Student: The target is a YgiT-type zinc finger protein from Chloroflexota, possibly a single domain of it: MNEHVCRTCGGPLEAQRVTRLQQYAGHWYLIENVPALVCRQCGEQYFTPDAHDLVVDLVSGGGEPVRTEMVAVYDAERSST

The starting antibody Fv, numbered sequentially along each chain, is: VH: DVQLQESGPSLVKPSQTLSLTCSVTGDSKRKIHWSWIRKFPGNRLEYMGYVYHSGSIYYNPSLKSRISITRDTSKNQYYLDLNSVTTEDTATYYCANLARYYWGQGTLVTVSA VL: DIVLTQSPATLSVTPGNSVSLSCRASQSVDYELHWYQQKSHESPRLLIKYASYRASGIPSRFRGRGRGTRFRLSINSVETEDFGMYFCQQGTGGPFTFGGGTKLEIK

A model of the two together, with the target as the first chain:
Amino acid sequence: MNEHVCRTCGGPLEAQRVTRLQQYAGHWYLIENVPALVCRQCGEQYFTPDAHDLVVDLVSGGGEPVRTEMVAVYDAERSST
Amino acid sequence: DVQLQESGPSLVKPSQTLSLTCSVTGDSKRKIHWSWIRKFPGNRLEYMGYVYHSGSIYYNPSLKSRISITRDTSKNQYYLDLNSVTTEDTATYYCANLARYYWGQGTLVTVSA
Amino acid sequence: DIVLTQSPATLSVTPGNSVSLSCRASQSVDYELHWYQQKSHESPRLLIKYASYRASGIPSRFRGRGRGTRFRLSINSVETEDFGMYFCQQGTGGPFTFGGGTKLEIK
Repeated sequence: MNEHVCRTCGGPLEAQRVTRLQQYAGHWYLIENVPALVCRQCGEQYFTPDAHDLVVDLVSGGGEPVRTEMVAVYDAERSST
Repeated sequence: DVQLQESGPSLVKPSQTLSLTCSVTGDSKRKIHWSWIRKFPGNRLEYMGYVYHSGSIYYNPSLKSRISITRDTSKNQYYLDLNSVTTEDTATYYCANLARYYWGQGTLVTVSA
Repeated sequence: DIVLTQSPATLSVTPGNSVSLSCRASQSVDYELHWYQQKSHESPRLLIKYASYRASGIPSRFRGRGRGTRFRLSINSVETEDFGMYFCQQGTGGPFTFGGGTKLEIK
């Protein structure tokens, strides 16, 4: 029941490959083509334990990055006037 | 299966260096980081740091000036050195790979005069 | 550091009753929250990975829930072999951190 319907909205889930932004061990990674179930109605994404293990394995040295990107980092706690 | 085993002295005097070895056996292909974790009396766990198979290192800032983690890939071993120990460093020391949930059996090290 | 606060510190239970253990994170760890059991003189044993997925060989009476900052470990019908320490661990931040633990003991 819960694996086939969205927990947020009750909509149907569809298998897709998504790009996932992952923080692991204090670092940020972008992982492309991660298997997920995506709600067709609200877009909520769900990951199996195998998908979670895949992501952790890649960022913890099981794979080589296909590229790296420069990312600007901003601090929202800076004062505004 | 991967097996991790800690070895080293069980007793160290204050101000000395605590030196431990982790020996890795079994199917350990492409393991990227090897961590040291310690458990104090009273059951508090502290993550100490890691070394990647590439040689990259992370140390817990609370230990940064005292800790060294190194490796010997030809022996499939990695090492912990903790300098200038005090009685507060008495703990059970574990080597681990937390990405794959492997833990060694732990070795109790007592720091005492 | 991401602080994990476990409660209660000690939980006394009669075998056969059910319990729930709490872990709160000082900031979101998304799904990177894992539960370990540690019995006297043993290494930590993985129970639940990614907040809700039982590790291989873990009985179905163990159940994990949560995401973000609030997590629970439930044990349905506690058995005598379940007594010991329970720790949560996060893998989002550097360093990895552990909760202070919950001791599960016989009432």

Tutor: Every structure and outcome here is computed, and none has been confirmed by experiment.

Student: Judge the VL F96Y variant: does binding to the target drop?

Tutor: Yes, it is predicted to drop sharply. F96, in CDR-L3, rests against the target's Y24 and A25, and with tyrosine the complex cannot be modelled reliably. The only addition is a hydroxyl, so I infer that this spot lacks room or a hydrogen-bond partner for it.

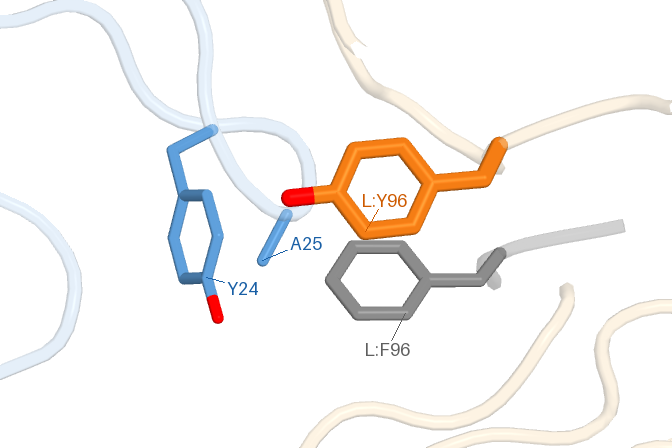
VL F96Y beside target Y24 and A25, with the old side chain gray, the new one orange and target residues blue. Throughout, dashed lines are the polar contacts of just the one model drawn; a bond that most other predictions lack is treated as absent in the text.

Student: With VL Y50L, would the binder hold the target more firmly?

Tutor: No, less firmly, by the prediction. In CDR-L2, Y50 lies against target H52, D53 and V56 and hydrogen bonds to D53. Leucine touches P49 and H52 but gives up D53 and V56. VL E32 gains contacts with target R20 and H52, while VL Y31 and G91 lose theirs. A broad ring with a hydrogen-bond donor seems to suit this helix better.

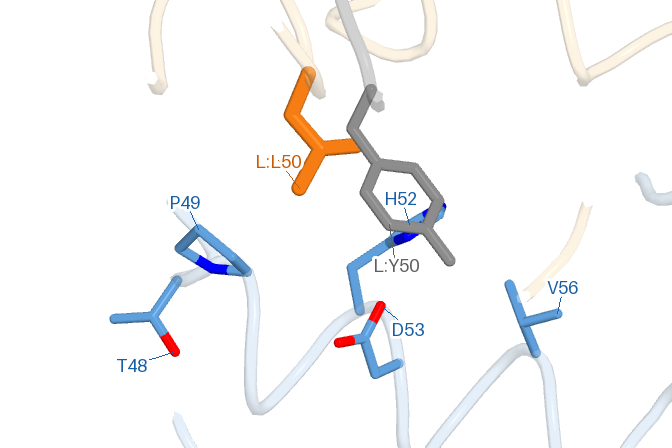
VL Y50L with target T48, P49, H52, D53 and V56.

Student: Predict the consequence of VH I32Q for target engagement.

Tutor: Probably no change. Neither isoleucine nor glutamine at this CDR-H1 position keeps a consistent contact with the target, which may be why polarity matters little here.

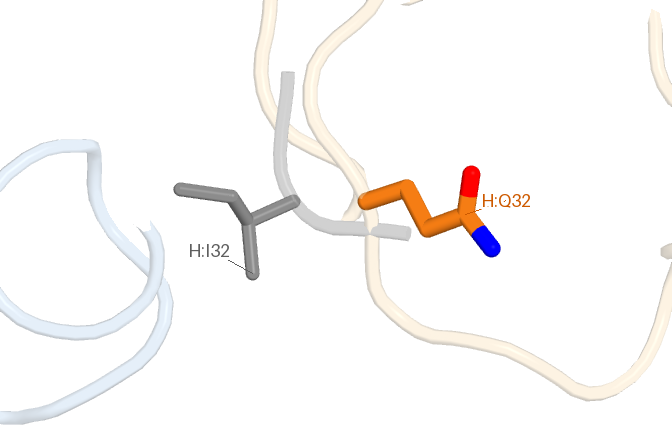
VH I32Q, with the old binder laid onto the new pose and no target residue close enough to draw.

Student: Does VL T92I reduce affinity?

Tutor: Yes, predicted affinity decreases. T92, in CDR-L3, sits against target Q23, and its backbone hydrogen bonds to those of A25 and G26. Isoleucine keeps Q23 and A25 but loses G26, and neighbouring VL G91 loses its own bond to A25. Some VH contacts appear, yet a bulkier side chain seems to unsettle this backbone pairing.

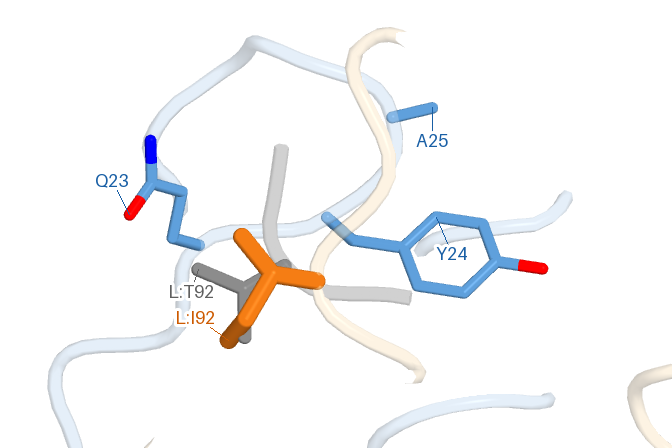
VL T92I with target Q23, Y24 and A25.

Student: What does VL G93R do to complex formation?

Tutor: Complex formation is predicted to be disfavoured. G93 only grazes target A25 and G26, and the arginine variant has no dependable placement, so there are no new contacts to read. CDR-L3 may need glycine's small size or backbone freedom here.

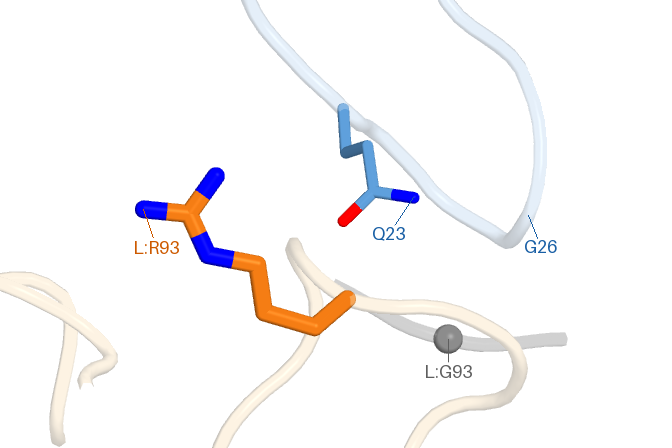
VL G93R with target Q23 and G26.

Student: Judge VL Y50W: does binding drop?

Tutor: No, predicted binding holds steady. Tryptophan still covers target H52 and V56 and hydrogen bonds to D53, though it no longer packs against D53. VH Y101 also gains a bond to that aspartate. Unlike leucine, tryptophan offers both a ring and a donor, which plausibly lets it stand in for tyrosine. The working design keeps Y50.

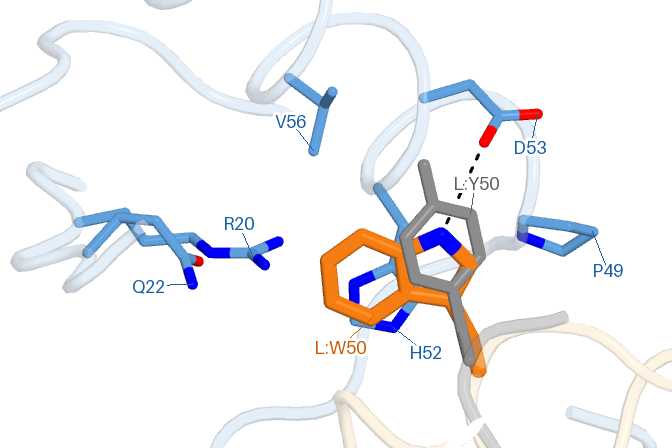
VL Y50W with target R20, Q22, P49, H52, D53 and V56.

Student: Would VH R100K give a firmer hold?

Tutor: No, the modelled hold is about as firm as before. R100, in CDR-H3, has no persistent target contact at this stage. Lysine forms a salt bridge with target D57, and VH Y52 settles against target S60. An exposed charge pair may gain little over contact with water, and the mutation is not kept.

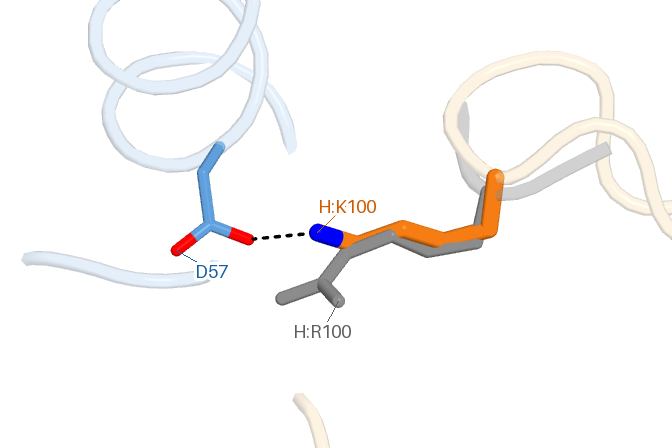
VH R100K with target D57.

Student: What do you predict for target engagement with VL G91N?

Tutor: Probably stronger engagement. G91, in CDR-L3, offers only a backbone hydrogen bond to target A25. Asparagine preserves it and adds a side chain against target Y24. That packing seems to outweigh the loss of VL E32's hydrogen bond to target Q22. This variant becomes the working design.

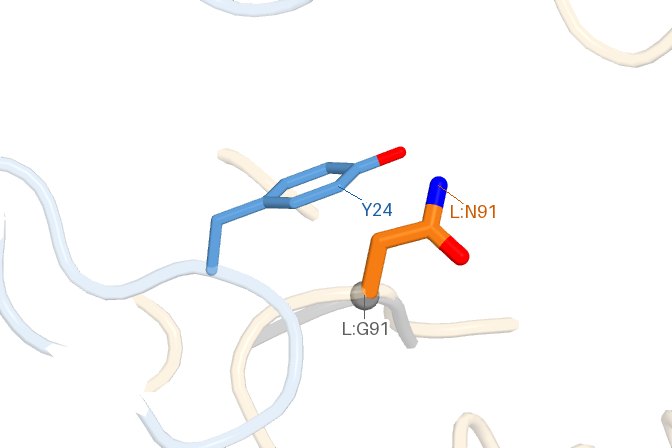
VL G91N with target Y24.

Student: Does VH Y52R reduce affinity?

Tutor: No, predicted affinity stays steady. Y52, in CDR-H2, rests on target G61 and G62, whereas arginine hydrogen bonds to the backbone of V59. VH R100 gains a salt bridge to target D57, while VH S54 and Y58 lose contacts with target G61 and A25. It looks like an even trade, and Y52 stays.

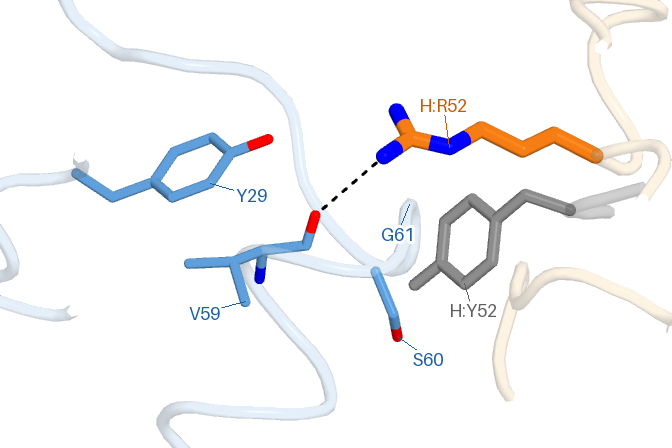
VH Y52R with target Y29, V59, S60 and G61, the old binder laid onto the new pose.

Student: Predict the outcome of VH Y50G on complex formation.

Tutor: It is predicted to be unaffected. This CDR-H2 tyrosine just brushes target Y24 and S60, and glycine makes no lasting contact. VH Y52 and S54 lose their contacts around target G61, while VH R100 pairs with D57. Since the whole ring can go, it probably contributes little. The working design is unchanged.

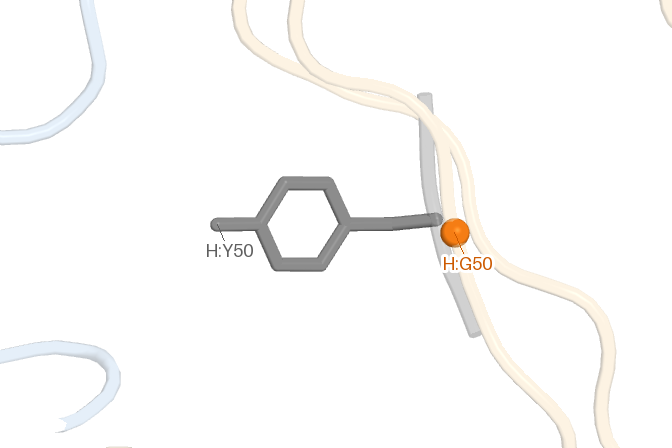
VH Y50G, with the old binder laid onto the new pose and no target residue close enough to draw.

Student: Judge VL F96Y now that VL N91 is in place: does binding drop?

Tutor: Yes, the predicted drop is again large. Phenylalanine lies against target Y24 and A25, and tyrosine once more leaves no trustworthy arrangement of the complex. The same result in both backgrounds supports the inference that this site wants a ring without a polar tip.

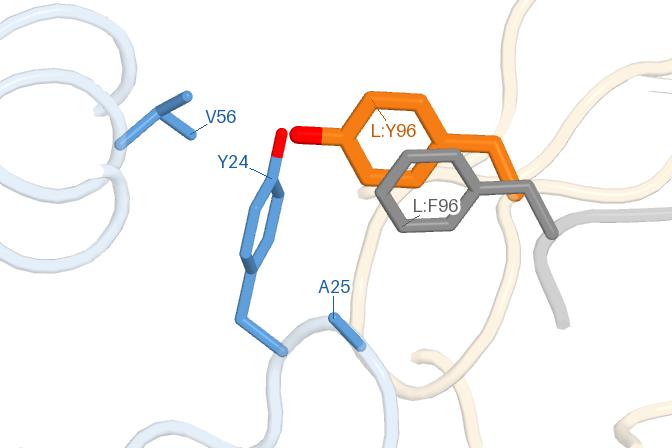
VL F96Y with target Y24, A25 and V56, the variant laid onto the earlier design's pose.

Student: With VL S52E, would the binder hold on more firmly?

Tutor: Yes, more firmly, as modelled. The CDR-L2 serine has no regular contact with the target. Glutamate is longer and negatively charged, and forms a salt bridge with target R7, while VL Y31 gains packing against target F47. Reaching that arginine probably extends the interface. E52 joins N91 in the working design.

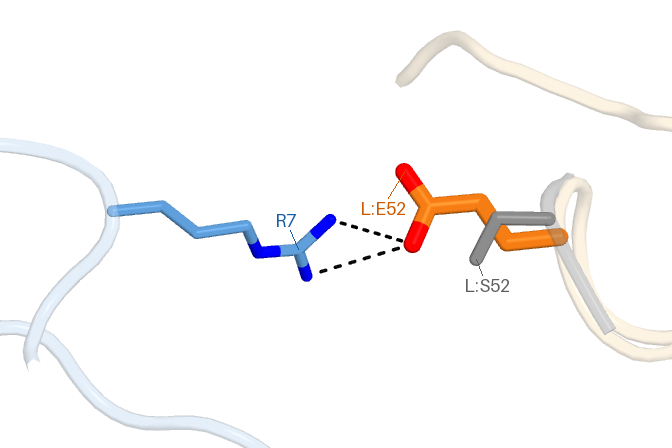
VL S52E with target R7.

Student: Predict the consequence of VL T92E for engagement.

Tutor: Probably weaker engagement. Glutamate keeps threonine's packing on target Q23 and the backbone bonds to A25 and G26, so the contacts do not explain the decline. One possibility is that this step brings a charge to the interface without giving it a partner.

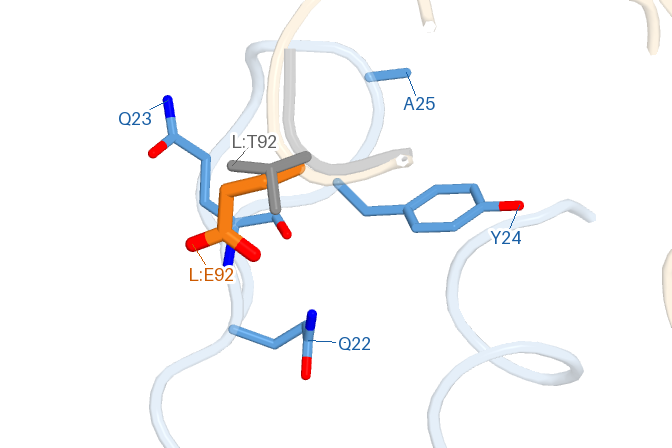
VL T92E with target Q22, Q23, Y24 and A25.

Student: Does VL T92F reduce affinity?

Tutor: Yes, affinity is expected to decrease. Phenylalanine retains the contacts with target Q23, A25 and G26 and also reaches W28. VL D30 gains a salt bridge to target R20, and VH Y52 leaves target G62. These changes give no clear cause. Isoleucine, glutamate and phenylalanine are all larger than threonine and lack its hydroxyl, so a compact polar residue may fit best.

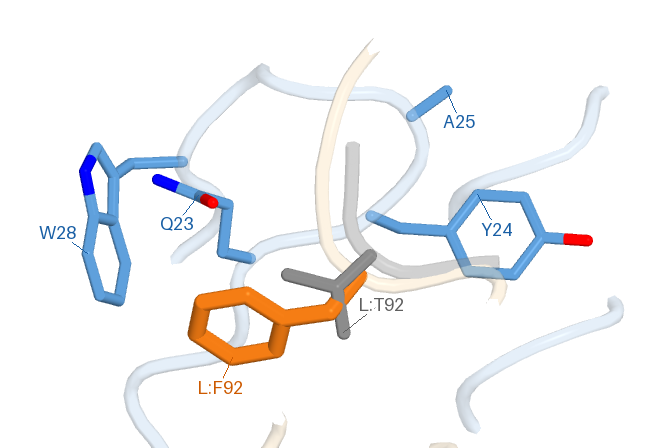
VL T92F with target Q23, Y24, A25 and W28.

Student: How does VL N91V affect complex formation?

Tutor: It is predicted to be disfavoured. Like asparagine, valine touches target Y24 and keeps the backbone bond to A25, and VL E32 even gains a salt bridge with target R20. The contacts leave the result unexplained. Perhaps asparagine's flat, polar amide suits this spot better than a branched hydrocarbon. N91 stays.

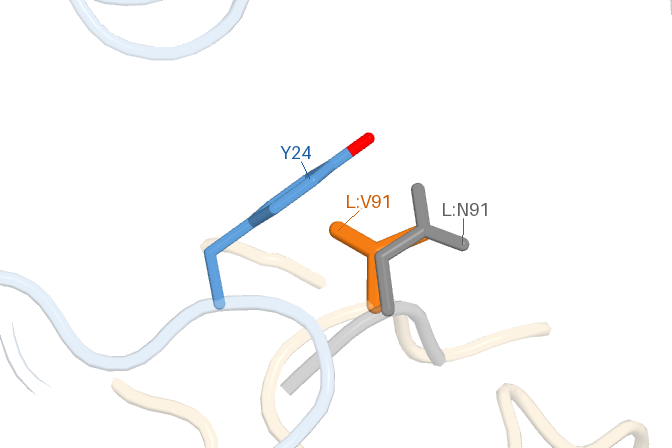
VL N91V with target Y24.

Student: Judge VL Y50S: does binding drop?

Tutor: Yes, it falls steeply in the prediction. Serine touches only target H52, losing the packing on D53 and V56 and the hydrogen bond to D53. New contacts from VH R100 to target D57 and from VL Y53 to target H52 do not compensate. A hydroxyl apparently needs the ring's reach here: tryptophan matches tyrosine, leucine does worse, and serine far worse.

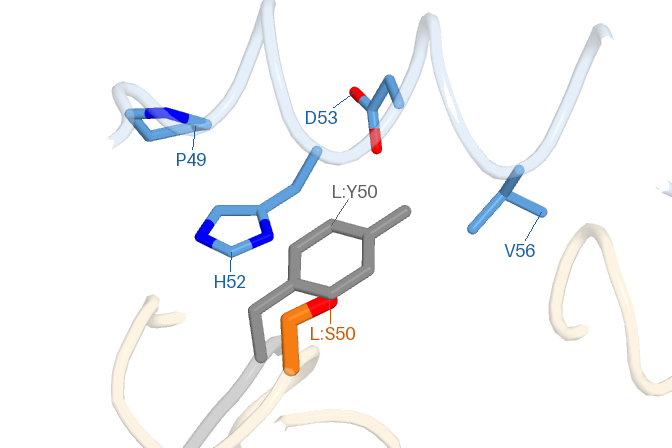
VL Y50S with target P49, H52, D53 and V56.

Student: Would VL Y53F make the hold firmer?

Tutor: Yes, a firmer hold is predicted. Y53, in CDR-L2, hydrogen bonds to the backbone of target F47 and rests on P49. Phenylalanine gives up that bond but lies against T48, P49 and H52. VH Y52 also gains target S60 while leaving G62, and VH R100 pairs with D57. Without its hydroxyl, the ring may be free to settle more fully against the start of the helix. F53 enters the working design.

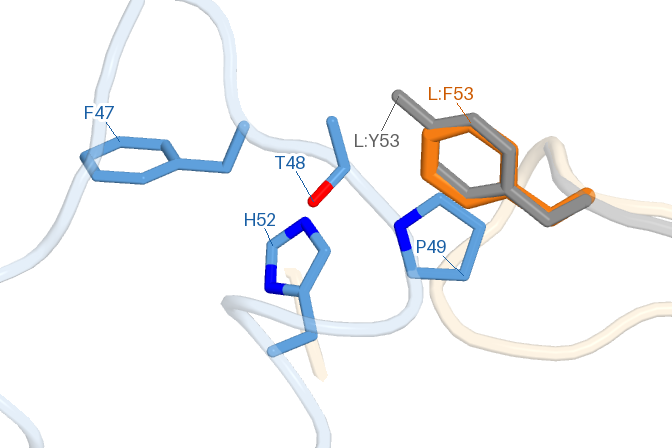
VL Y53F with target F47, T48, P49 and H52.

Student: Which design comes out best overall?

Tutor: The one carrying VL G91N+S52E+Y53F, with VH unchanged. It is predicted to bind far better than the starting design, although confidence in its modelled interface is only moderate. Its sequence is: VH: DVQLQESGPSLVKPSQTLSLTCSVTGDSKRKIHWSWIRKFPGNRLEYMGYVYHSGSIYYNPSLKSRISITRDTSKNQYYLDLNSVTTEDTATYYCANLARYYWGQGTLVTVSA VL: DIVLTQSPATLSVTPGNSVSLSCRASQSVDYELHWYQQKSHESPRLLIKYAEFRASGIPSRFRGRGRGTRFRLSINSVETEDFGMYFCQQNTGGPFTFGGGTKLEIK

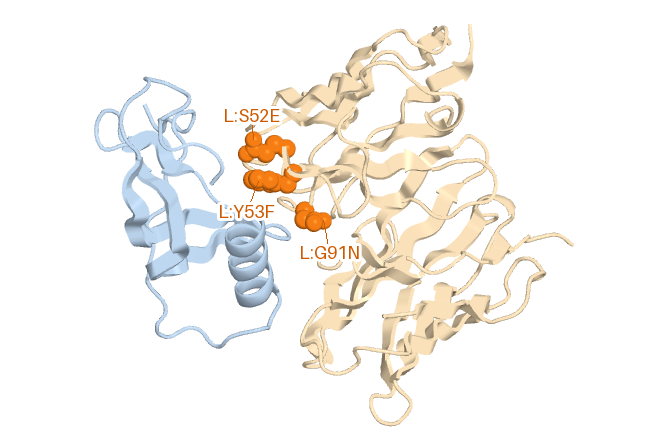
The whole final complex, with the target pale blue, the binder pale orange and side chains that differ from the start as orange spheres.

Student: So what does this target want from a binder?

Tutor: The predictions favor an interface carried mainly by VL, on two patches. At target Q23 to G26, CDR-L3 pairs backbone to backbone and packs around Y24. This patch favors asparagine at VL 91, threonine at 92, glycine at 93 and phenylalanine at 96.

Along target T48 to V56, CDR-L2 does best with an aromatic hydrogen-bond donor at VL 50, either tyrosine or tryptophan, and a plain phenylalanine ring at 53. Glutamate at VL 52 reaches target R7. VL K49 pairs with target D53, and VL Y31 packs against target R20, F47 and H52, though neither binder position is varied.

The predictions argue against a hydroxyl on VL F96, smaller nonaromatic residues at VL 50, valine in place of asparagine at VL 91, and larger side chains at VL 92 or 93. VH 32, 50, 52 and 100 tolerate the mutations tried without benefiting. They also favor fit over simply adding contacts, since a salt bridge to target D57 or R20 can appear even as predicted binding weakens.